An arginine near the end of the target chain, held between a phenylalanine and an aspartate of an antibody Fv, marks this site on the R&R chitin-binding domain of adult-specific cuticular protein ACP-22 from Tenebrio molitor. All structures and outcomes here come from computation, not experiment.

Target sequence: HPEYHSDYHVADHKTKDFKSKHEVRDGYKVKGTYSLLEPDHKTVRVVDYVSDKKRGFIARVSYRKHH

Starting Fv: VH: EVQLVESGGGLVQPGGSLRLSCAASGFLFSFSFMNWVRQAPGKGLEWVGEIKLIILNYTTHYAESVKGRFTISRDDSKNSLYLQMNSLKTEDTAVYYCARDKGGIALDDDDDYEEDPWGQGTTVTVSS VL: DIVMTQTPLSLSVTPGQPASISCKSSQSVLTKNGIILLNWVLQKPGQSPQRLIYEASKRDSGVPDRFSGSGSGTDFTLKISRVEAEDVGVYYCMQTYELTTFGQGTKLEIK

Predicted structure:
């Protein structure tokens, strides 16, 4: 019975890589979110996802303006 | 259960300073965009400012009416949001709320999209 | 800034009758993948605000189904199919697409 939480953050000014992720697992269900700053540096991509036996993998992408 | 609890309000003279706190629980605070919103007596809701995520270097934006006088900060390790108010004016008199702006979309019944409470607010009164 | 304009600003309704509140945004609040970042918030007398509708049309948990939201682009509507005494308060539309801005509020009263 796998069970875990995972957090991941990157803010690298030299490579311009800005992203973060949070994920939880309880058995075969996985649920999480990650965010990244798009290469244009004007948009944040947010992806929410869930994976389980019933639904398989489902993800939704949303965008937020960044100034 | 999602909760937001504001504190630190009080009576202060014009030109004074006050620091508000917001304690958050029941959600991924470090992955949430956070806002301060206020309501002057008998008036509508007014956005005060926002603070973004660590991947956006905690960038802040402010309403023109408070720019240069108010500073928003957050401590993700303490699930806490702060509002430092300087050079207070009588027109800053209001109830102050912290508010979460969800960054993502609910995908199942266990998501907290159904629990987007506002706290009770904390009252700031600026008068002589 | 995105300006949110509500009409009417005040509404007096006989119990059991429908009510409709309009909200217009000065710019689209639709994300490029089709998500509408428009909320409706109710502040009952003496209470903190509470969200009723998110993504223009989705009800929060515990919100009666007599409340419905609709619209796209820049024009949005909140409808109450049969107003009850507990529905009194001030209704705000609110966008979170670019910063956060509120409409002026619509005060709903019982006639």
């Amino acid at each position: 019975h796998p069970e875990y939480h995972s957090d991941y953050h990157v803010a690298d000014h030299k490579t311009k890589d800005f992203k973060s992720k949070h994920e939880v697992r309880d058995g075969y269900k996985v649920k999480g979110t990650y965010s990244l700053l798009e290469p244009d540096h004007k948009t944040v991509r947010v992806v929410d996802y869930v994976s389980d036996k019933k639904r398989g993998f489902i993800a939704r992408v949303s965008y937020r303006k960044h100034h | 259960e999602v909760q937001l609890v504001e504190s630190g309000g009080g009576l202060v003279q014009p030109g004074g300073s006050l620091r508000l706190s917001c304690a958050a629980s029941g959600f991924l605070f470090s992955f949430s965009f956070m806002n301060w919103v206020r309501q002057a007596p008998g008036k509508g809701l007014e956005w005060v400012g926002e603070i973004k995520l660590i991947i956006l270097n905690y960038t802040t934006h402010y309403a023109e009416s408070v720019k240069g006088r108010f500073t928003i900060s957050r401590d993700d390790s303490k699930n806490s949001l702060y509002l430092q108010m300087n050079s207070l004016k009588t027109e800053d008199t209001a109830v102050y709320y912290c508010a979460r702006d969800k960054g993502g979309i609910a995908l199942d019944d266990d998501d907290d999209y159904e629990e987007d409470p506002w706290g009770q607010g904390t009252t700031v009164t600026v008068s002589s | 800034d995105i300006v949110m304009t509500q009409t009417p600003l005040s509404l007096s309704v006989t119990p059991g009758q429908p009510a409709s509140i309009s909200c217009k945004s000065s710019q689209s609040v639709l994300t490029k993948n089709g998500i509408i970042l428009l909320n409706w918030v109710l502040q009952k007398p003496g209470q903190s605000p509470q969200r009723l509708i998110y993504e223009a049309s989705k009800r929060d948990s515990g919100v009666p189904d007599r409340f419905s939201g609709s619209g796209s682009g820049t024009d949005f509507t909140l409808k109450i199919s049969r107003v009850e005494a507990e529905d009194v308060g001030v209704y705000y539309c609110m966008q979170t697409y670019e910063l956060t801005t509120f409409g002026q509020g619509t005060k709903l009263e019982i006639k």

Binder residues carry H: (heavy) or L: (light), target residues have no prefix, and numbering runs sequentially along each chain. Initially, CDR-H1 and CDR-H2 cover the strands around His9 and Ser20, CDR-H3 aspartates pair with Lys29, Lys31, Arg55 and Arg64, and the light chain meets Tyr63 and Lys65. Each design is compared with the baseline, the best design up to that point.

Carrying L:Tyr97Trp, the binder forms a stronger predicted interaction than the baseline. The CDR-L3 tyrosine rests against Lys65 alone, whereas tryptophan spans Tyr63, Arg64 and Lys65, and L:Leu37 now meets Arg64. The larger ring probably covers these long side chains better. The substitution is kept.

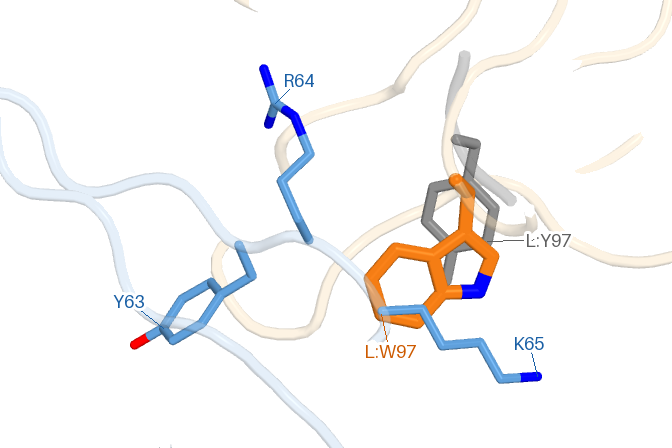
L:Tyr97Trp beside Tyr63, Arg64 and Lys65, with the old side chain gray, the new one orange and target residues blue. The close-ups each come from a single predicted structure, whose polar contacts are dashed; some don't hold up in repeat predictions, and the text doesn't count them.

H:Ile54Lys against the baseline is a tie in predicted binding. The CDR-H2 isoleucine touches His9, while lysine finds no stable partner, and H:Leu56 leaves Leu37. These contacts appear dispensable here. Isoleucine stays.

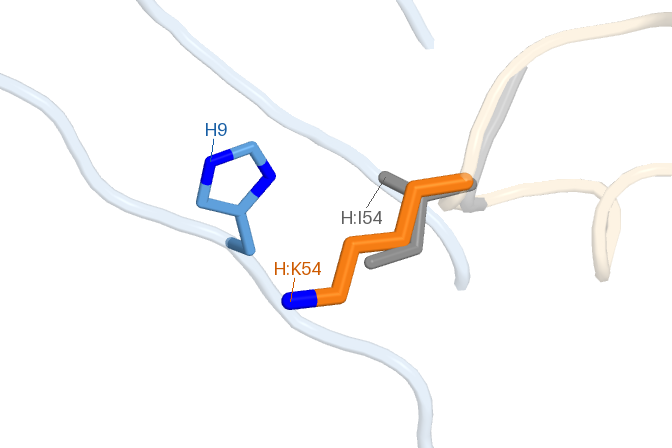
H:Ile54Lys beside His9.

In modelled binding, H:Lys102Gln is a step backward. This CDR-H3 residue trades a salt bridge with Asp48 for a hydrogen bond to Ser62, and the pose shifts. Despite new contacts elsewhere, H:Ile55 loses Phe18 and H:Leu56 loses Leu37 and Val44, so the cost may lie in this wider rearrangement. Lysine stays.

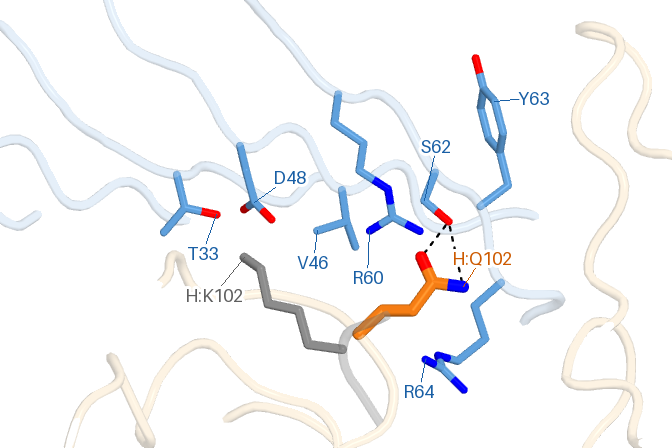
H:Lys102Gln with nearby Asp48, Ser62 and Arg64.

H:Lys102His is predicted to be neutral for binding. Histidine gives up the salt bridge and only grazes Val46, Asp48 and Arg64, while the H:Gly104 backbone gains a hydrogen bond to Asp48. The bridge itself therefore seems replaceable. The baseline is unchanged.

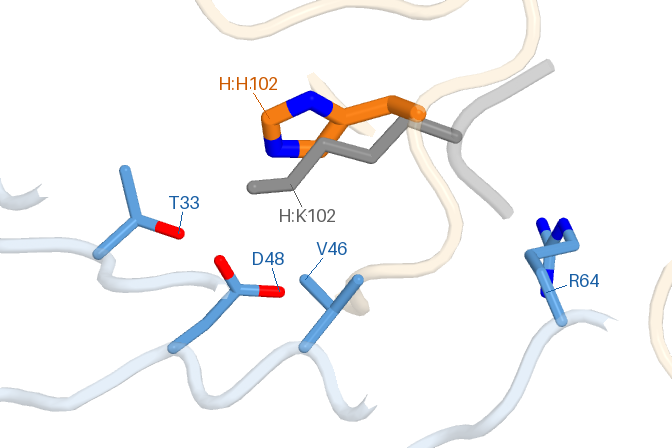
H:Lys102His with Thr33, Val46, Asp48 and Arg64.

With L:Glu98Asp, the computed interaction matches that of the baseline. The shorter CDR-L3 acid keeps the Lys65 salt bridge and hydrogen-bonds to His67 instead of leaning on it. Conserved charge plausibly explains the tie, and glutamate stays.

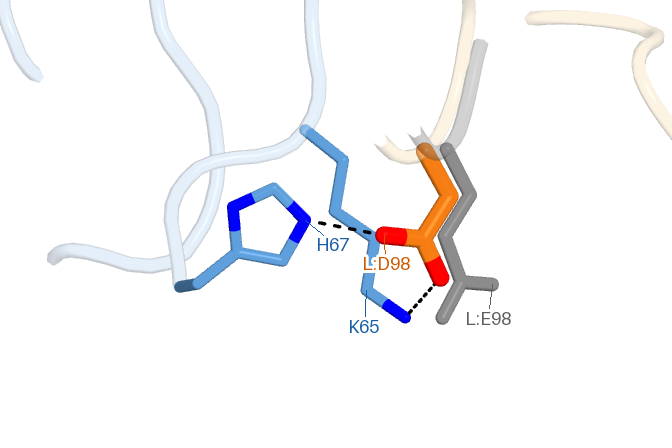
L:Glu98Asp beside Lys65 and His67.

L:Thr31Met versus the baseline is a draw in predicted binding. In CDR-L1, methionine keeps threonine's contact with Tyr63 and adds Ser62, while heavy-chain contacts are both gained and lost. The extra reach brings no evident benefit and is not adopted.

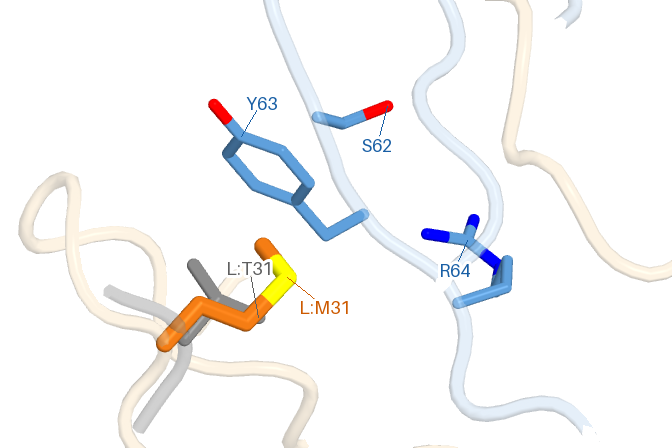
L:Thr31Met with Ser62, Tyr63 and Arg64.

In terms of predicted binding, H:Gly103Leu improves on the baseline. The CDR-H3 glycine scarcely reaches Arg64; leucine lies against both Val46 and Arg64, with a backbone hydrogen bond to Ser62. L:Thr96 also gains a backbone hydrogen bond to Arg64. Leucine probably fills space between the valine and the arginine's aliphatic stem. It joins the baseline.

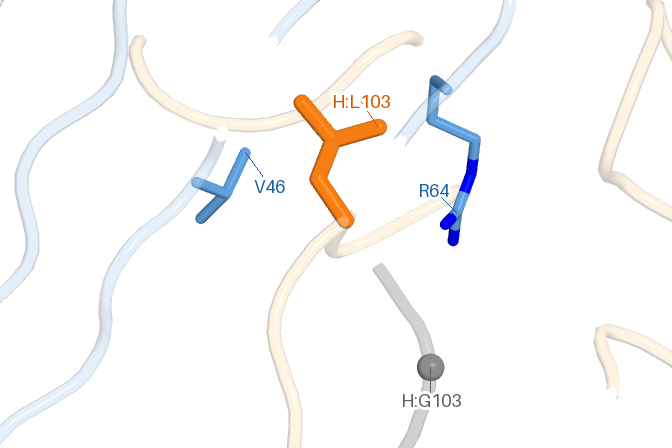
H:Gly103Leu with Val46 and Arg64, the old binder overlaid on the new pose.

H:Leu103Val is expected to be detrimental to binding. Valine retains Val46 but loses Arg64 and the Ser62 hydrogen bond, and the L:Thr96 bond to Arg64 disappears. Hydrophobicity alone seems insufficient when the side chain is shorter and branches close to the backbone. Leucine stays.

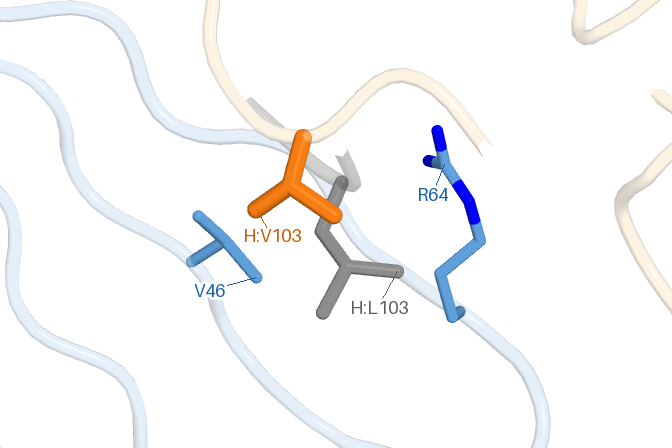
H:Leu103Val beside Val46 and Arg64.

Carrying H:Lys52Arg, the binder is predicted to hold the target more strongly than the baseline does. The CDR-H2 lysine hydrogen-bonds to His66; arginine preserves that bond and also engages the Lys65 backbone. Its broad guanidinium group likely lets it serve both partners. Arginine is carried forward.

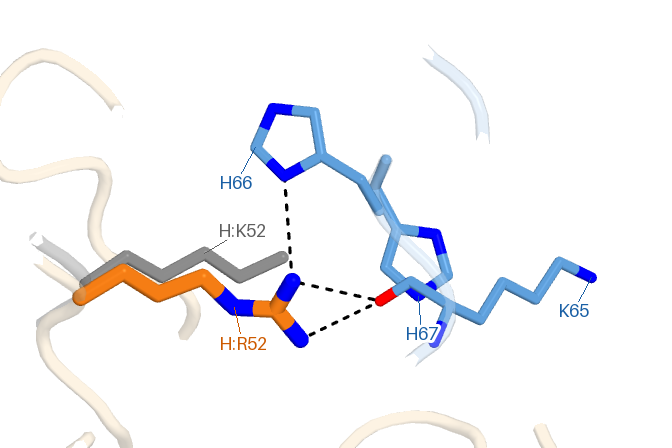
H:Lys52Arg with Lys65, His66 and His67.

Between H:Leu53Ser and the baseline, computed binding is about even. The CDR-H2 leucine only brushes Ser35, and serine makes no lasting contact. The pose shifts, with H:Phe31 leaving His9 and Ser20 for Val24 and H:Ser30 bonding to His22, so gains may offset losses. Leucine is retained.

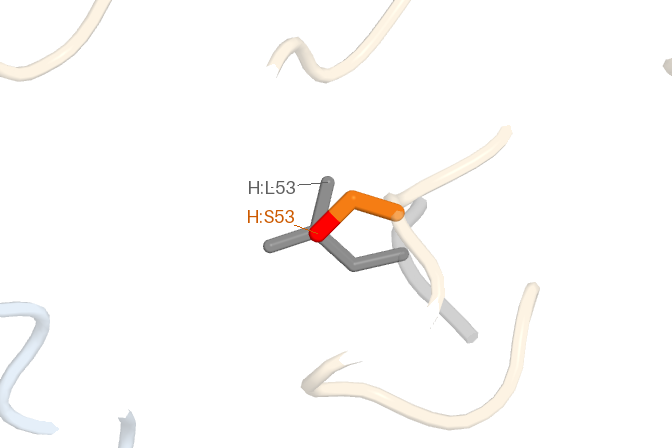
H:Leu53Ser, with the old binder overlaid on the new pose and no target residue near enough to draw.

For predicted binding, L:Glu98Asp on the updated baseline is neither a gain nor a loss. Aspartate again preserves the Lys65 salt bridge and turns the His67 contact into a hydrogen bond. Either acid appears to serve, and glutamate remains.

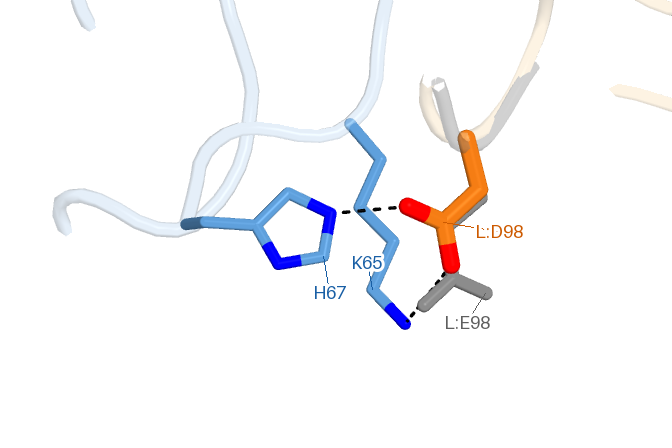
L:Glu98Asp with Lys65 and His67.

H:Leu107Asp is predicted to harm binding. The CDR-H3 leucine lies across Asp48, Tyr49, Val50 and Arg60, with a backbone hydrogen bond to Arg55. Aspartate instead makes a backbone hydrogen bond to Lys29 and a salt bridge with Lys31, and H:Arg52 loses its His66 bond. The new charge pair apparently cannot replace broad nonpolar coverage. Leucine stays.

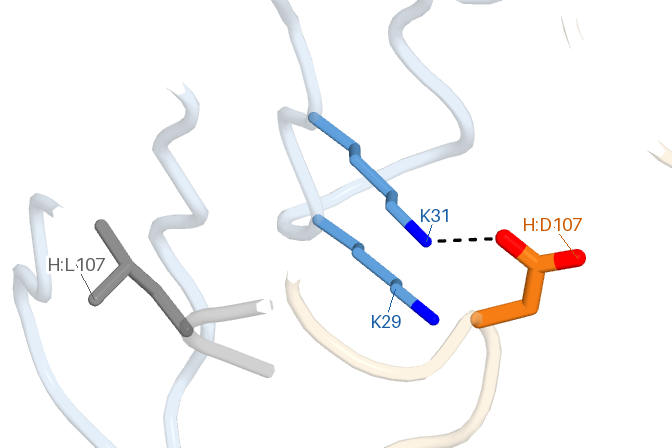
H:Leu107Asp with Lys29 and Lys31, the old binder overlaid on the new pose.

With L:Lys32Met, the modelled interaction is weaker than that of the baseline. Both side chains at this CDR-L1 position contact Tyr63, but methionine exchanges the Glu38 salt bridge for contact with Thr43. The missing charge is a likely cause, although the L:Thr96 bond to Arg64 is also lost. Lysine is retained.

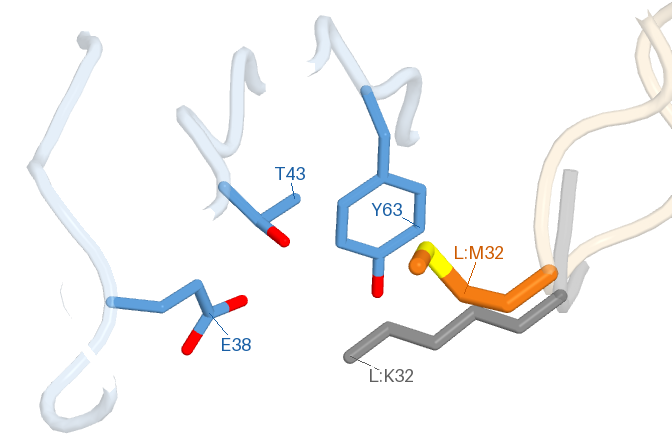
L:Lys32Met with Glu38, Thr43 and Tyr63.

H:Phe31Tyr versus the baseline gives the predicted binding advantage to the baseline. The CDR-H1 ring still covers His9, Ser20, Lys21, His22 and Thr33, and tyrosine adds hydrogen bonds to Asp7 and the Lys21 backbone. These local contacts do not explain the decline, though CDR-H2 losses at Phe18 and His66 may contribute. Phenylalanine stays.

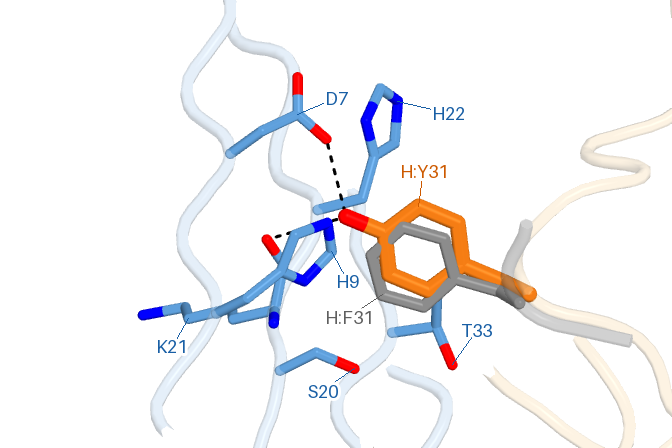
H:Phe31Tyr among Asp7, His9, Ser20, Lys21, His22 and Thr33.

In computed binding, H:Phe33Tyr is a setback. The CDR-H1 phenylalanine sits against Arg64, whereas tyrosine only skims Val44, Arg64 and Lys65, and H:His61 loses His67. The added hydroxyl may keep the ring from settling on the arginine. The substitution is dropped.

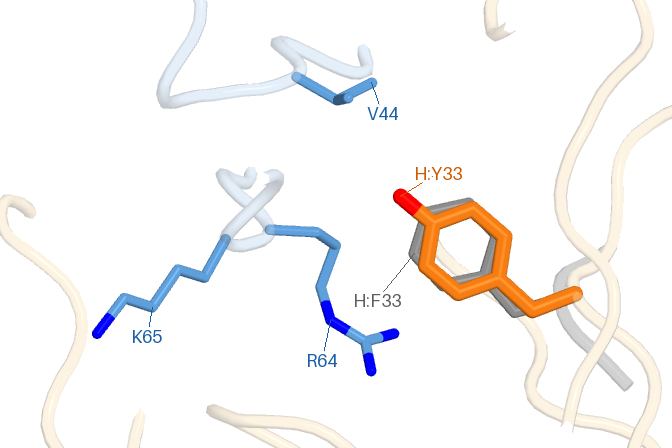
H:Phe33Tyr with Val44, Arg64 and Lys65.

The best design overall combines L:Tyr97Trp, H:Gly103Leu and H:Lys52Arg. Its predicted binding is far better than that of the starting Fv, with moderate confidence in the modelled interface.

Final Fv: VH: EVQLVESGGGLVQPGGSLRLSCAASGFLFSFSFMNWVRQAPGKGLEWVGEIRLIILNYTTHYAESVKGRFTISRDDSKNSLYLQMNSLKTEDTAVYYCARDKLGIALDDDDDYEEDPWGQGTTVTVSS VL: DIVMTQTPLSLSVTPGQPASISCKSSQSVLTKNGIILLNWVLQKPGQSPQRLIYEASKRDSGVPDRFSGSGSGTDFTLKISRVEAEDVGVYYCMQTWELTTFGQGTKLEIK

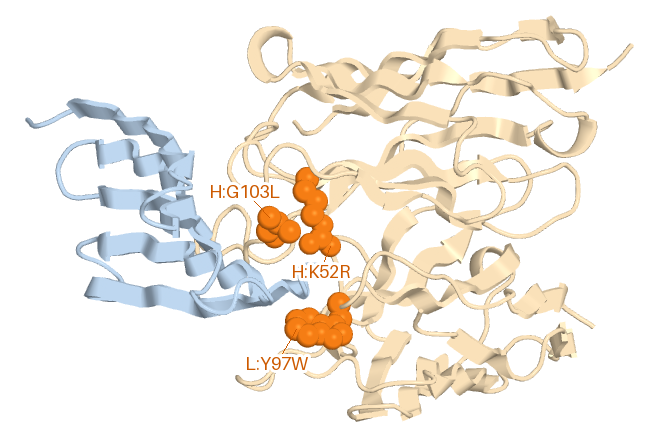
The final complex, with the target pale blue, the binder pale orange and side chains that differ from the start as orange spheres.

The predictions favor a binder that closely surrounds the target from Ser62 to His66: a large aromatic at L:97 across Tyr63 to Lys65, a leucine-length hydrophobe at H:103 against Val46 and Arg64, and arginine at H:52 for the Lys65 backbone and His66. They also favor keeping phenylalanine at H:31 and H:33, leucine at H:107 and a positive charge at L:32 opposite Glu38. Either acid suits L:98, lysine or histidine suits H:102, and H:53, H:54 and L:31 tolerate the substitutions tried. They disfavor hydroxyls on the CDR-H1 rings, valine at H:103, glutamine at H:102, an acid at H:107 and methionine at L:32. On this surface, a new polar contact is not expected to help when it comes at the expense of existing packing.